Fitting a nanobody to a Streptomyces nucleotidyltransferase domain

A binder at this site has to cover greasy side chains, which favor burial, while accommodating charged ones close by, which need water or a polar partner. The target is a polymerase beta nucleotidyltransferase domain-containing protein from Streptomyces, and the site is a short hydrophobic strand flanked by helices of mixed chemistry. All structures and binding outcomes here come from computation, not measurement.

Target sequence: MPYVEQILDQVLTCCSVNLTEVQLHVFGSAIKPDNRQPKDVDILLVYREGNLSLAHDICDRIRSLVTYPPIDILALSLEEERETNFIEGVNAKRFWPSEDAAN

Starting nanobody, 119 residues: QGQLVESGGGLVQPGGSLRLSCADAGSSSGYTILAWYRQAPGKERELVARILDQGYIGYADFVKGRFTISRDNAKSTLYLQMNSLKPEDTAMYYCARWNATYLGLIRYWGQGTRVTVSA

Here is the predicted structure of the unmutated complex.
């Protein structure tokens, strides 16, 4: 998945200042083992209650700055994620925050 | 128009069965999640079951294999088969369609159908 990892790195780079209050996950065809170049990249943004405006701004920046491949972003609050169990349902993989020890 | 219309509720004895239907005449946008919720008197509305675009199906723990969610895409209809009904299943049952987009989650609700399970 080097191609997908490069795309995810671009997403993190374009928005690093604003990412302290959100989680980002990748799902869909981009996480399939044999898919070298998915036609699009599906991203789930999870935000804390009360931060919808921030989440919207982050989604807009990603869609504006990472234009190829097409980025499909969905935004859910923590409570909405708990209600839907979306992450488990689509086997989404968290790529932000990273798994460093400071987390 | 995104109107959801439930049917199939009623009065049933414990251990009985009901099949709920939800006609969804609206078009969807974004990632679509279809769901059944219920609300018993004096309680908060709670998720019963959901089905996602890619076919993932999830059930609340209290279902314990008694209910089955399904959909018929040709008829634009969502179903909930309810078996082994218990008095605690008594509630208004709501069909929901969630459209998840980059602007957040948009929820559409039906008006509900009443299920009463009495001993």

Numbering runs sequentially along each chain and follows no antibody scheme. At the start, the binder's CDR3 loop lies along the target strand from Ile73 to Leu76 and reaches the neighboring helices, while CDR1 and CDR2 gather around target Phe86. Each step makes one edit to the template, meaning the best design so far, and is compared with it.

Step 1 is L105S in CDR3, where the leucine rests against target Leu76 and Glu80. What happens with a small polar side chain in its place?

Result: The variant is predicted to bind worse, and the template is unchanged. No reliable bound arrangement emerges, so there are no new contacts to read. In this sequence, the loop may depend on the leucine's hydrophobic contact.

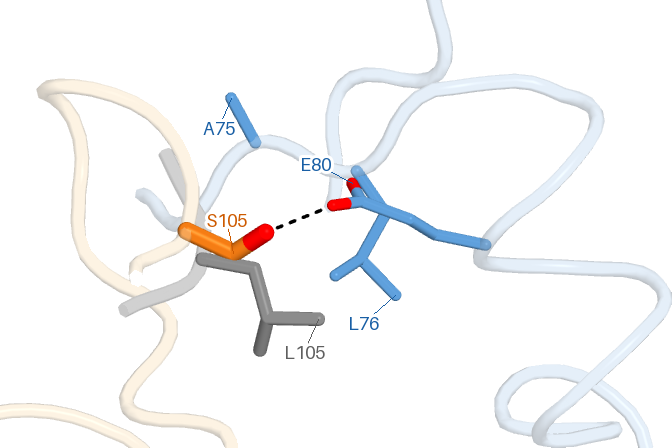
L105S near target Ala75, Leu76 and Glu80, with the old side chain in gray, the new one in orange and target residues in blue. Dashes in these pictures mark polar contacts in a single prediction; a bond that most other predictions lack is treated as absent in the text.

Step 2 is A100V, at a CDR3 alanine touching target Leu74. How does the strand take to a larger, branched neighbor?

Result: The edit is predicted to boost binding and joins the template. Valine reaches target Leu76 and Phe86 as well as Leu74, and binder Leu105 now meets target Thr84. Fuller hydrophobic cover probably outweighs losses elsewhere, including the salt bridge from binder Arg107 to target Glu80.

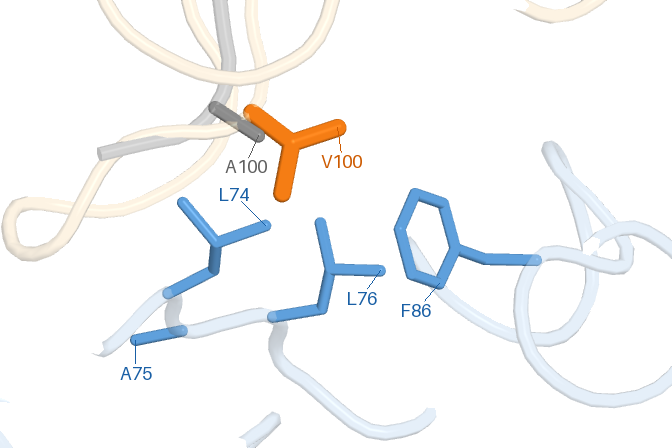
A100V with target Leu74, Ala75, Leu76 and Phe86.

Step 3 is R107Y. This CDR3 arginine forms a salt bridge with target Glu83. Can a neutral aromatic residue stand in?

Result: Predicted binding is far worse, so arginine stays. The variant cannot be placed on the target with confidence. The likely cost is losing a positive charge beside an acidic stretch of helix.

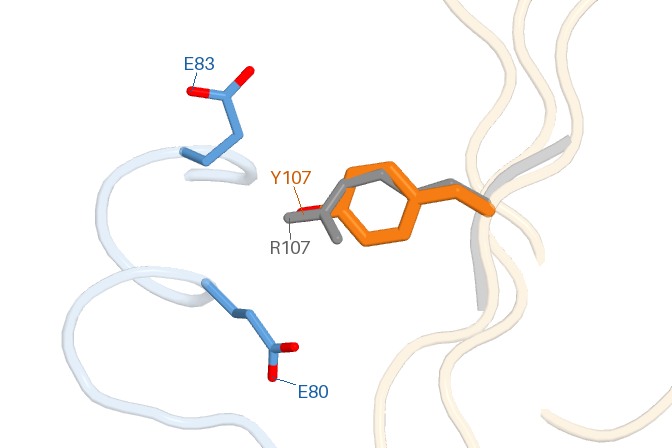
R107Y beside target Glu80 and Glu83.

Step 4 makes L105S on the template carrying Val100, where the leucine contacts target Leu76, Glu80 and Thr84. How does serine fare here?

Result: This time the design is predicted to bind better, and it becomes the template. Serine hydrogen-bonds to target Glu80, which binder Trp98 now touches too. Binder Tyr37 and Arg50 gain hydrogen bonds to the target backbone at Glu83 and Asn85 respectively, although Val100 leaves target Phe86 and Tyr31 leaves target Val90. Only A100V separates this step from the first. Plausibly, once valine covers target Leu76, position 105 is free to take a polar role.

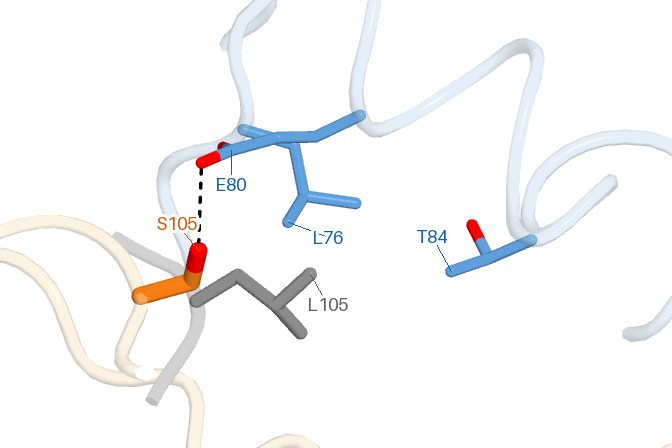
L105S with target Leu76, Glu80 and Thr84.

Step 5 is G104A, at a CDR3 glycine that only grazes the target's Leu52 and Ala75. What does an added methyl group do?

Result: It is predicted to diminish binding sharply, and glycine is retained. Alanine merely brushes target His56, so the contacts explain little. The loop may need a backbone shape that glycine adopts most easily.

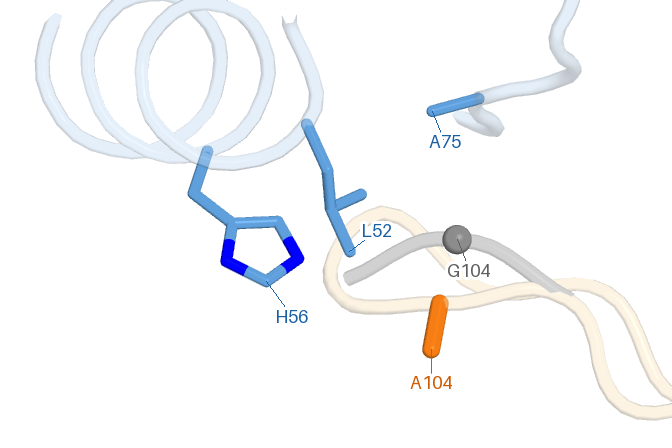
G104A near target Leu52, His56 and Ala75.

Step 6 is Y31L in CDR1, where tyrosine lies against target Leu74 and Phe86. Is an aliphatic side chain interchangeable with the ring?

Result: The leucine variant is predicted to bind far worse and is set aside. It touches the same target residues, though binder Leu52 loses contact with target Gly89. The contacts alone hardly account for so large a drop, but a broad, flat ring may fit this patch more closely.

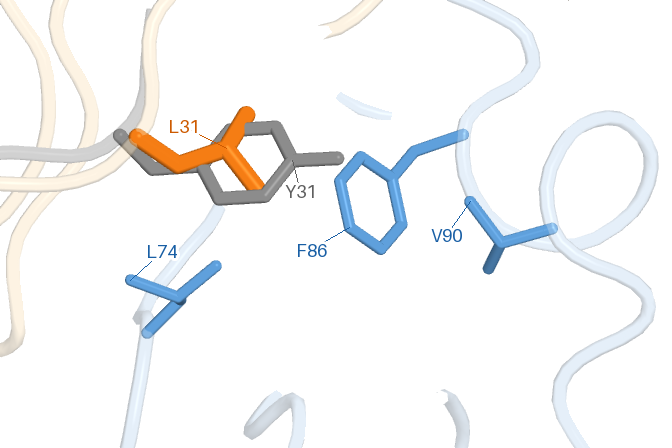
Y31L with target Leu74, Phe86 and Val90.

Step 7 is Y31V. How does a shorter, branched residue compare with the same tyrosine on target Leu74 and Phe86?

Result: Binding is again predicted to be much worse, and Tyr31 remains. Valine touches target Leu74 but misses Phe86, and binder Leu52 again comes away from target Gly89. Together, these variants suggest that hydrophobicity is insufficient without tyrosine's size or shape.

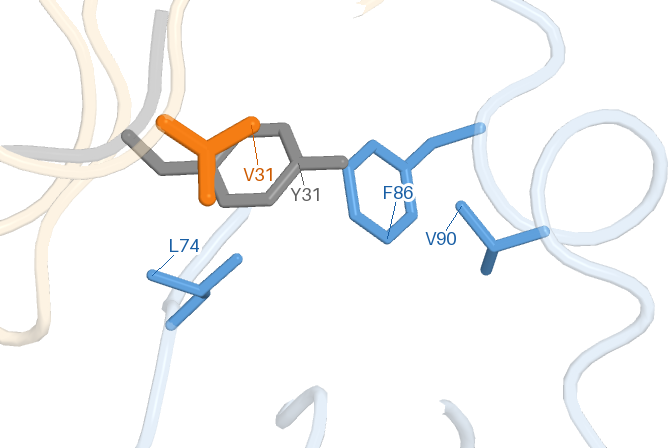
Y31V with target Leu74, Phe86 and Val90.

Step 8 is T101I. The backbone of this CDR3 threonine hydrogen-bonds to the backbone of target Ala75. Does its side chain matter?

Result: Isoleucine is predicted to diminish binding greatly, so the template keeps threonine. The modelled complex is too uncertain to show why. Both residues branch close to the backbone, which points to either the lost hydroxyl or the added bulk.

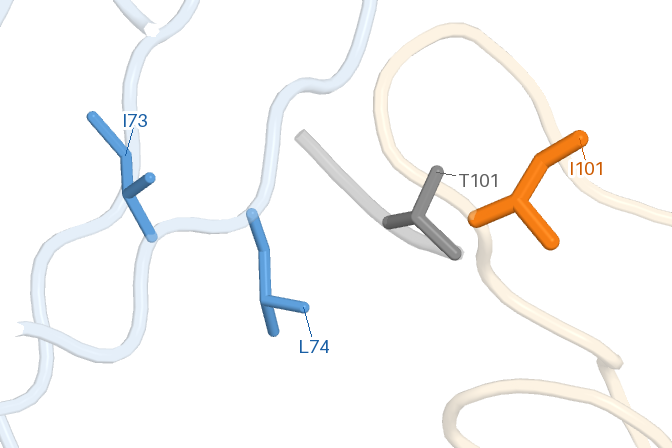
T101I beside target Ile73 and Leu74.

Step 9 is Y102F in CDR3. In the current template, this tyrosine contacts target His56, Cys59, Arg63 and Ile73, hydrogen-bonds to Arg63, and pairs backbone to backbone with Ile73. What follows from removing its hydroxyl?

Result: Predicted binding is about the same, and the template stands. Phenylalanine keeps the backbone pairing and the contacts with target Cys59, Arg63 and Ile73. It gives up the His56 contact and the Arg63 hydrogen bond, and binder Leu52 loses target Phe86. The ring appears to do most of the work.

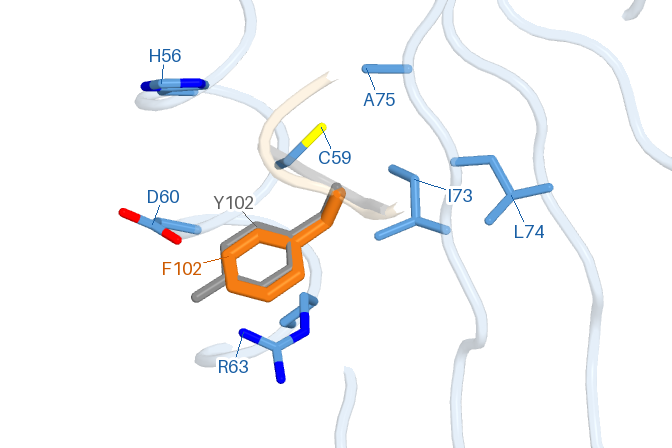
Y102F among target residues including His56, Cys59, Arg63 and Ile73.

Step 10 is G104M. Glycine makes only glancing contact with the target's Leu52 and Ala75. What about a long, flexible side chain here?

Result: The design is predicted to bind far worse and is dropped. Methionine finds no lasting partner on the target. With alanine also costly, a need for glycine's flexibility or small size looks more likely.

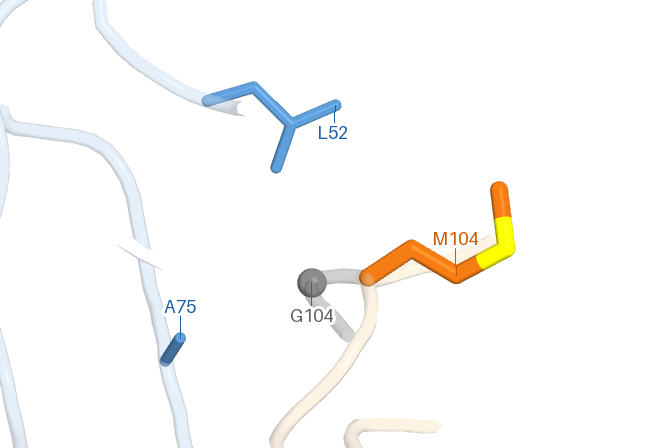
G104M near target Leu52 and Ala75.

Step 11 is W98H, at a CDR3 tryptophan spanning target Glu80, Glu83 and Thr84. How does a smaller, more polar ring compare?

Result: There is little change in predicted binding, and tryptophan stays. Histidine holds only target Thr84, but binder Tyr37 and Leu47 settle against target Glu83 and Thr84 respectively, and binder Arg50 gains a salt bridge to target Glu88. These additions may offset the smaller ring.

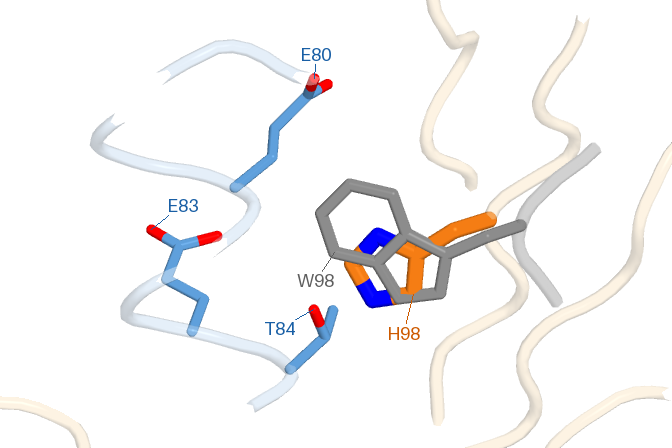
W98H with target Glu80, Glu83 and Thr84.

Step 12 is Y102Q. Can a flexible amide replace the tyrosine that sits among target His56, Cys59, Arg63 and Ile73?

Result: The edit is predicted to diminish binding severely and is not kept. Glutamine touches only target Arg63, and the backbone pairing with Ile73 disappears. A ring may both fill this space and steady the loop against the strand.

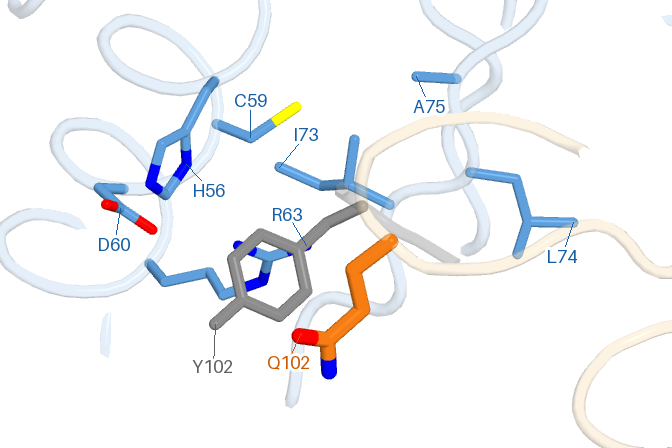
Y102Q among target residues including His56, Cys59, Arg63 and Ile73.

Step 13 is Y102H, at the same tyrosine, with its hydrogen bonds to target Arg63 and the Ile73 backbone. Where does histidine fall?

Result: It is predicted to bind about as well as tyrosine, which stays in the template. Histidine preserves both hydrogen bonds and lies against target Cys59, Arg63 and Ile73. Tyrosine, phenylalanine and histidine differ in polarity, so their shared flat ring is probably what counts.

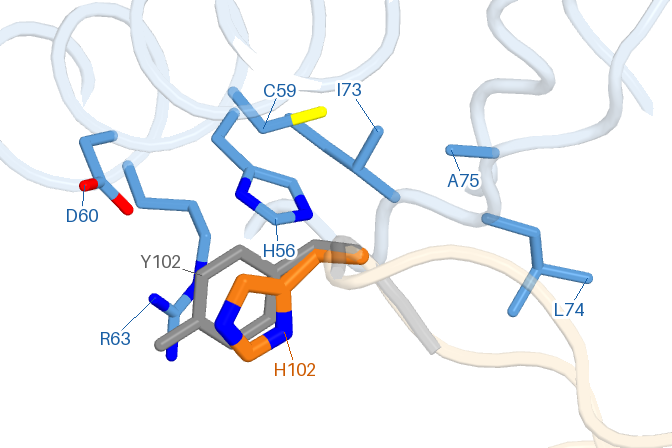
Y102H among target residues including His56, Cys59, Arg63 and Ile73.

Step 14 is S105R. Serine hydrogen-bonds to target Glu80. What happens when that acidic residue faces a long, positively charged side chain?

Result: Predicted binding is far worse, and serine remains. No dependable bound structure emerges. Despite its complementary charge, arginine may be too long to fit between the loop and the target.

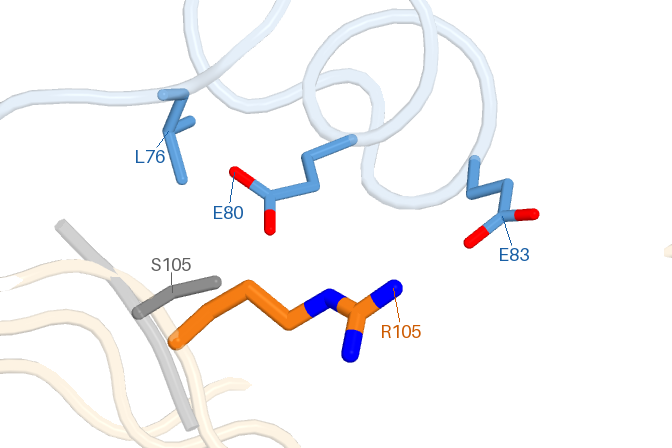
S105R near target Leu76, Glu80 and Glu83.

Step 15 is Y56N in CDR2, where the tyrosine now leans on target Val90. How does a compact amide do in its place?

Result: Asparagine is predicted to boost binding, and the edit enters the template. It sits against target Gly89. Binder Tyr37 now touches target Glu83 and moves its hydrogen bond from that residue's backbone to its side chain, while binder Trp98 reaches target Leu76. The smaller residue may let the nanobody seat better across the site.

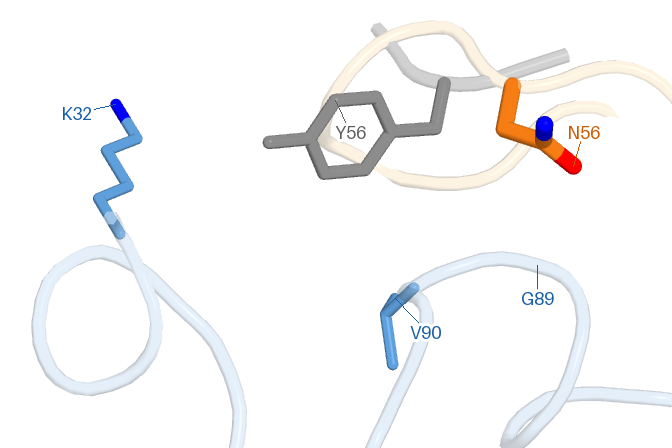
Y56N with target Lys32, Gly89 and Val90.

Step 16 is V100A, restoring the starting residue where valine covers target Leu74 and Leu76. With Ser105 and Asn56 present, does size still matter here?

Result: The reversion is predicted to bind far worse, so valine is kept. Alanine scarcely reaches either leucine, and binder Trp98 loses target Leu76. This supports the idea that valine supplies hydrophobic cover that Ser105 cannot.

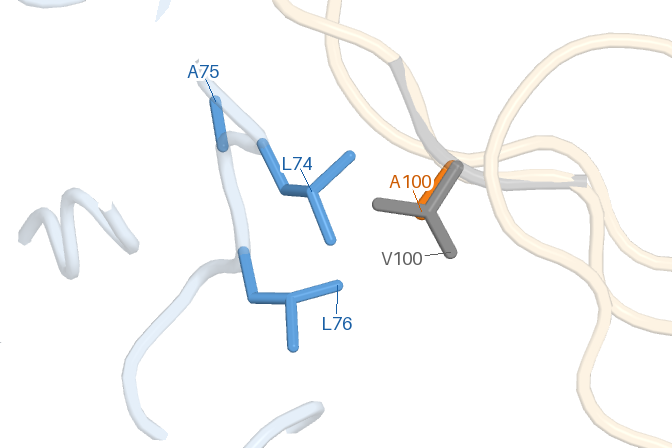
V100A with target Leu74, Ala75 and Leu76.

Step 17 is L52P. The binder's Leu52, in CDR2, rests on target Phe86 and Gly89. What does a rigid proline do there?

Result: Proline is predicted to diminish binding steeply, leaving the template as it is. It makes no consistent target contact. Binder Asn56 gains a backbone hydrogen bond with target Gly89, but Tyr37 loses target Glu83 and Trp98 loses target Leu76. Besides removing a hydrophobic contact, proline probably distorts the local backbone.

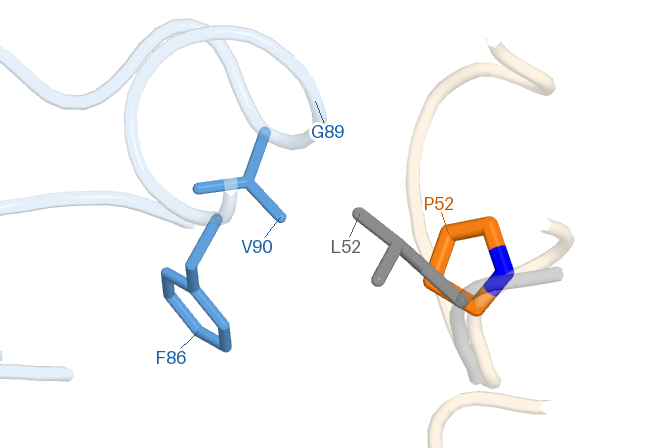
L52P near target Phe86, Gly89 and Val90.

The best design of the series carries A100V, L105S and Y56N. It is predicted to bind far better than the start, and its interface is modelled with confidence.

Final sequence: QGQLVESGGGLVQPGGSLRLSCADAGSSSGYTILAWYRQAPGKERELVARILDQGNIGYADFVKGRFTISRDNAKSTLYLQMNSLKPEDTAMYYCARWNVTYLGSIRYWGQGTRVTVSA

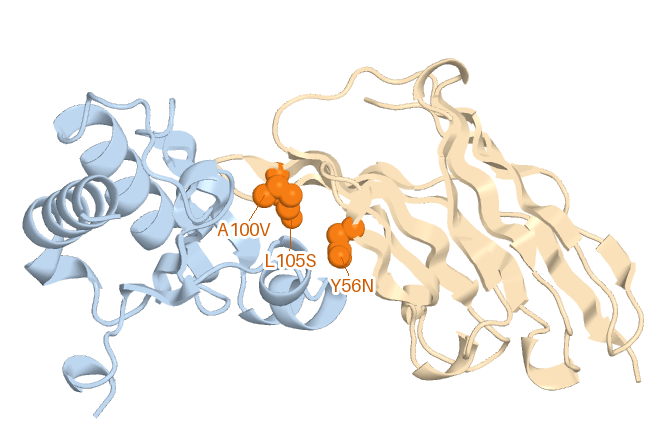
The whole final complex, with the target in pale blue, the binder in pale orange and side chains that differ from the start as orange spheres.

For this target, the predictions favor a binder that covers the hydrophobic center with closely fitting shapes. That means valine at binder position 100 over target Leu74 and Leu76, tyrosine at 31 over Leu74 and Phe86, and leucine at 52 over Phe86 and Gly89. They also favor a CDR3 that pairs with the target strand through the backbone at 101 and 102, with threonine at 101, an aromatic ring at 102 and glycine nearby at 104.

Along the acidic helix, the predictions favor arginine at 107 facing target Glu83 and serine at 105 facing Glu80, provided Val100 is present. Asparagine is preferred to tyrosine at 56, while 98 accepts tryptophan or histidine. Binder Ile33, Tyr37, Arg50 and Leu103 also contact the target, though no step tests them.

The edits predicted to cost most are smaller aliphatic residues at 31, proline at 52, alanine at 100, isoleucine at 101, glutamine at 102, alanine or methionine at 104, arginine at 105 and tyrosine at 107. Positions 100 and 105 are best chosen together, since the same serine is predicted to diminish binding alongside alanine and boost it alongside valine.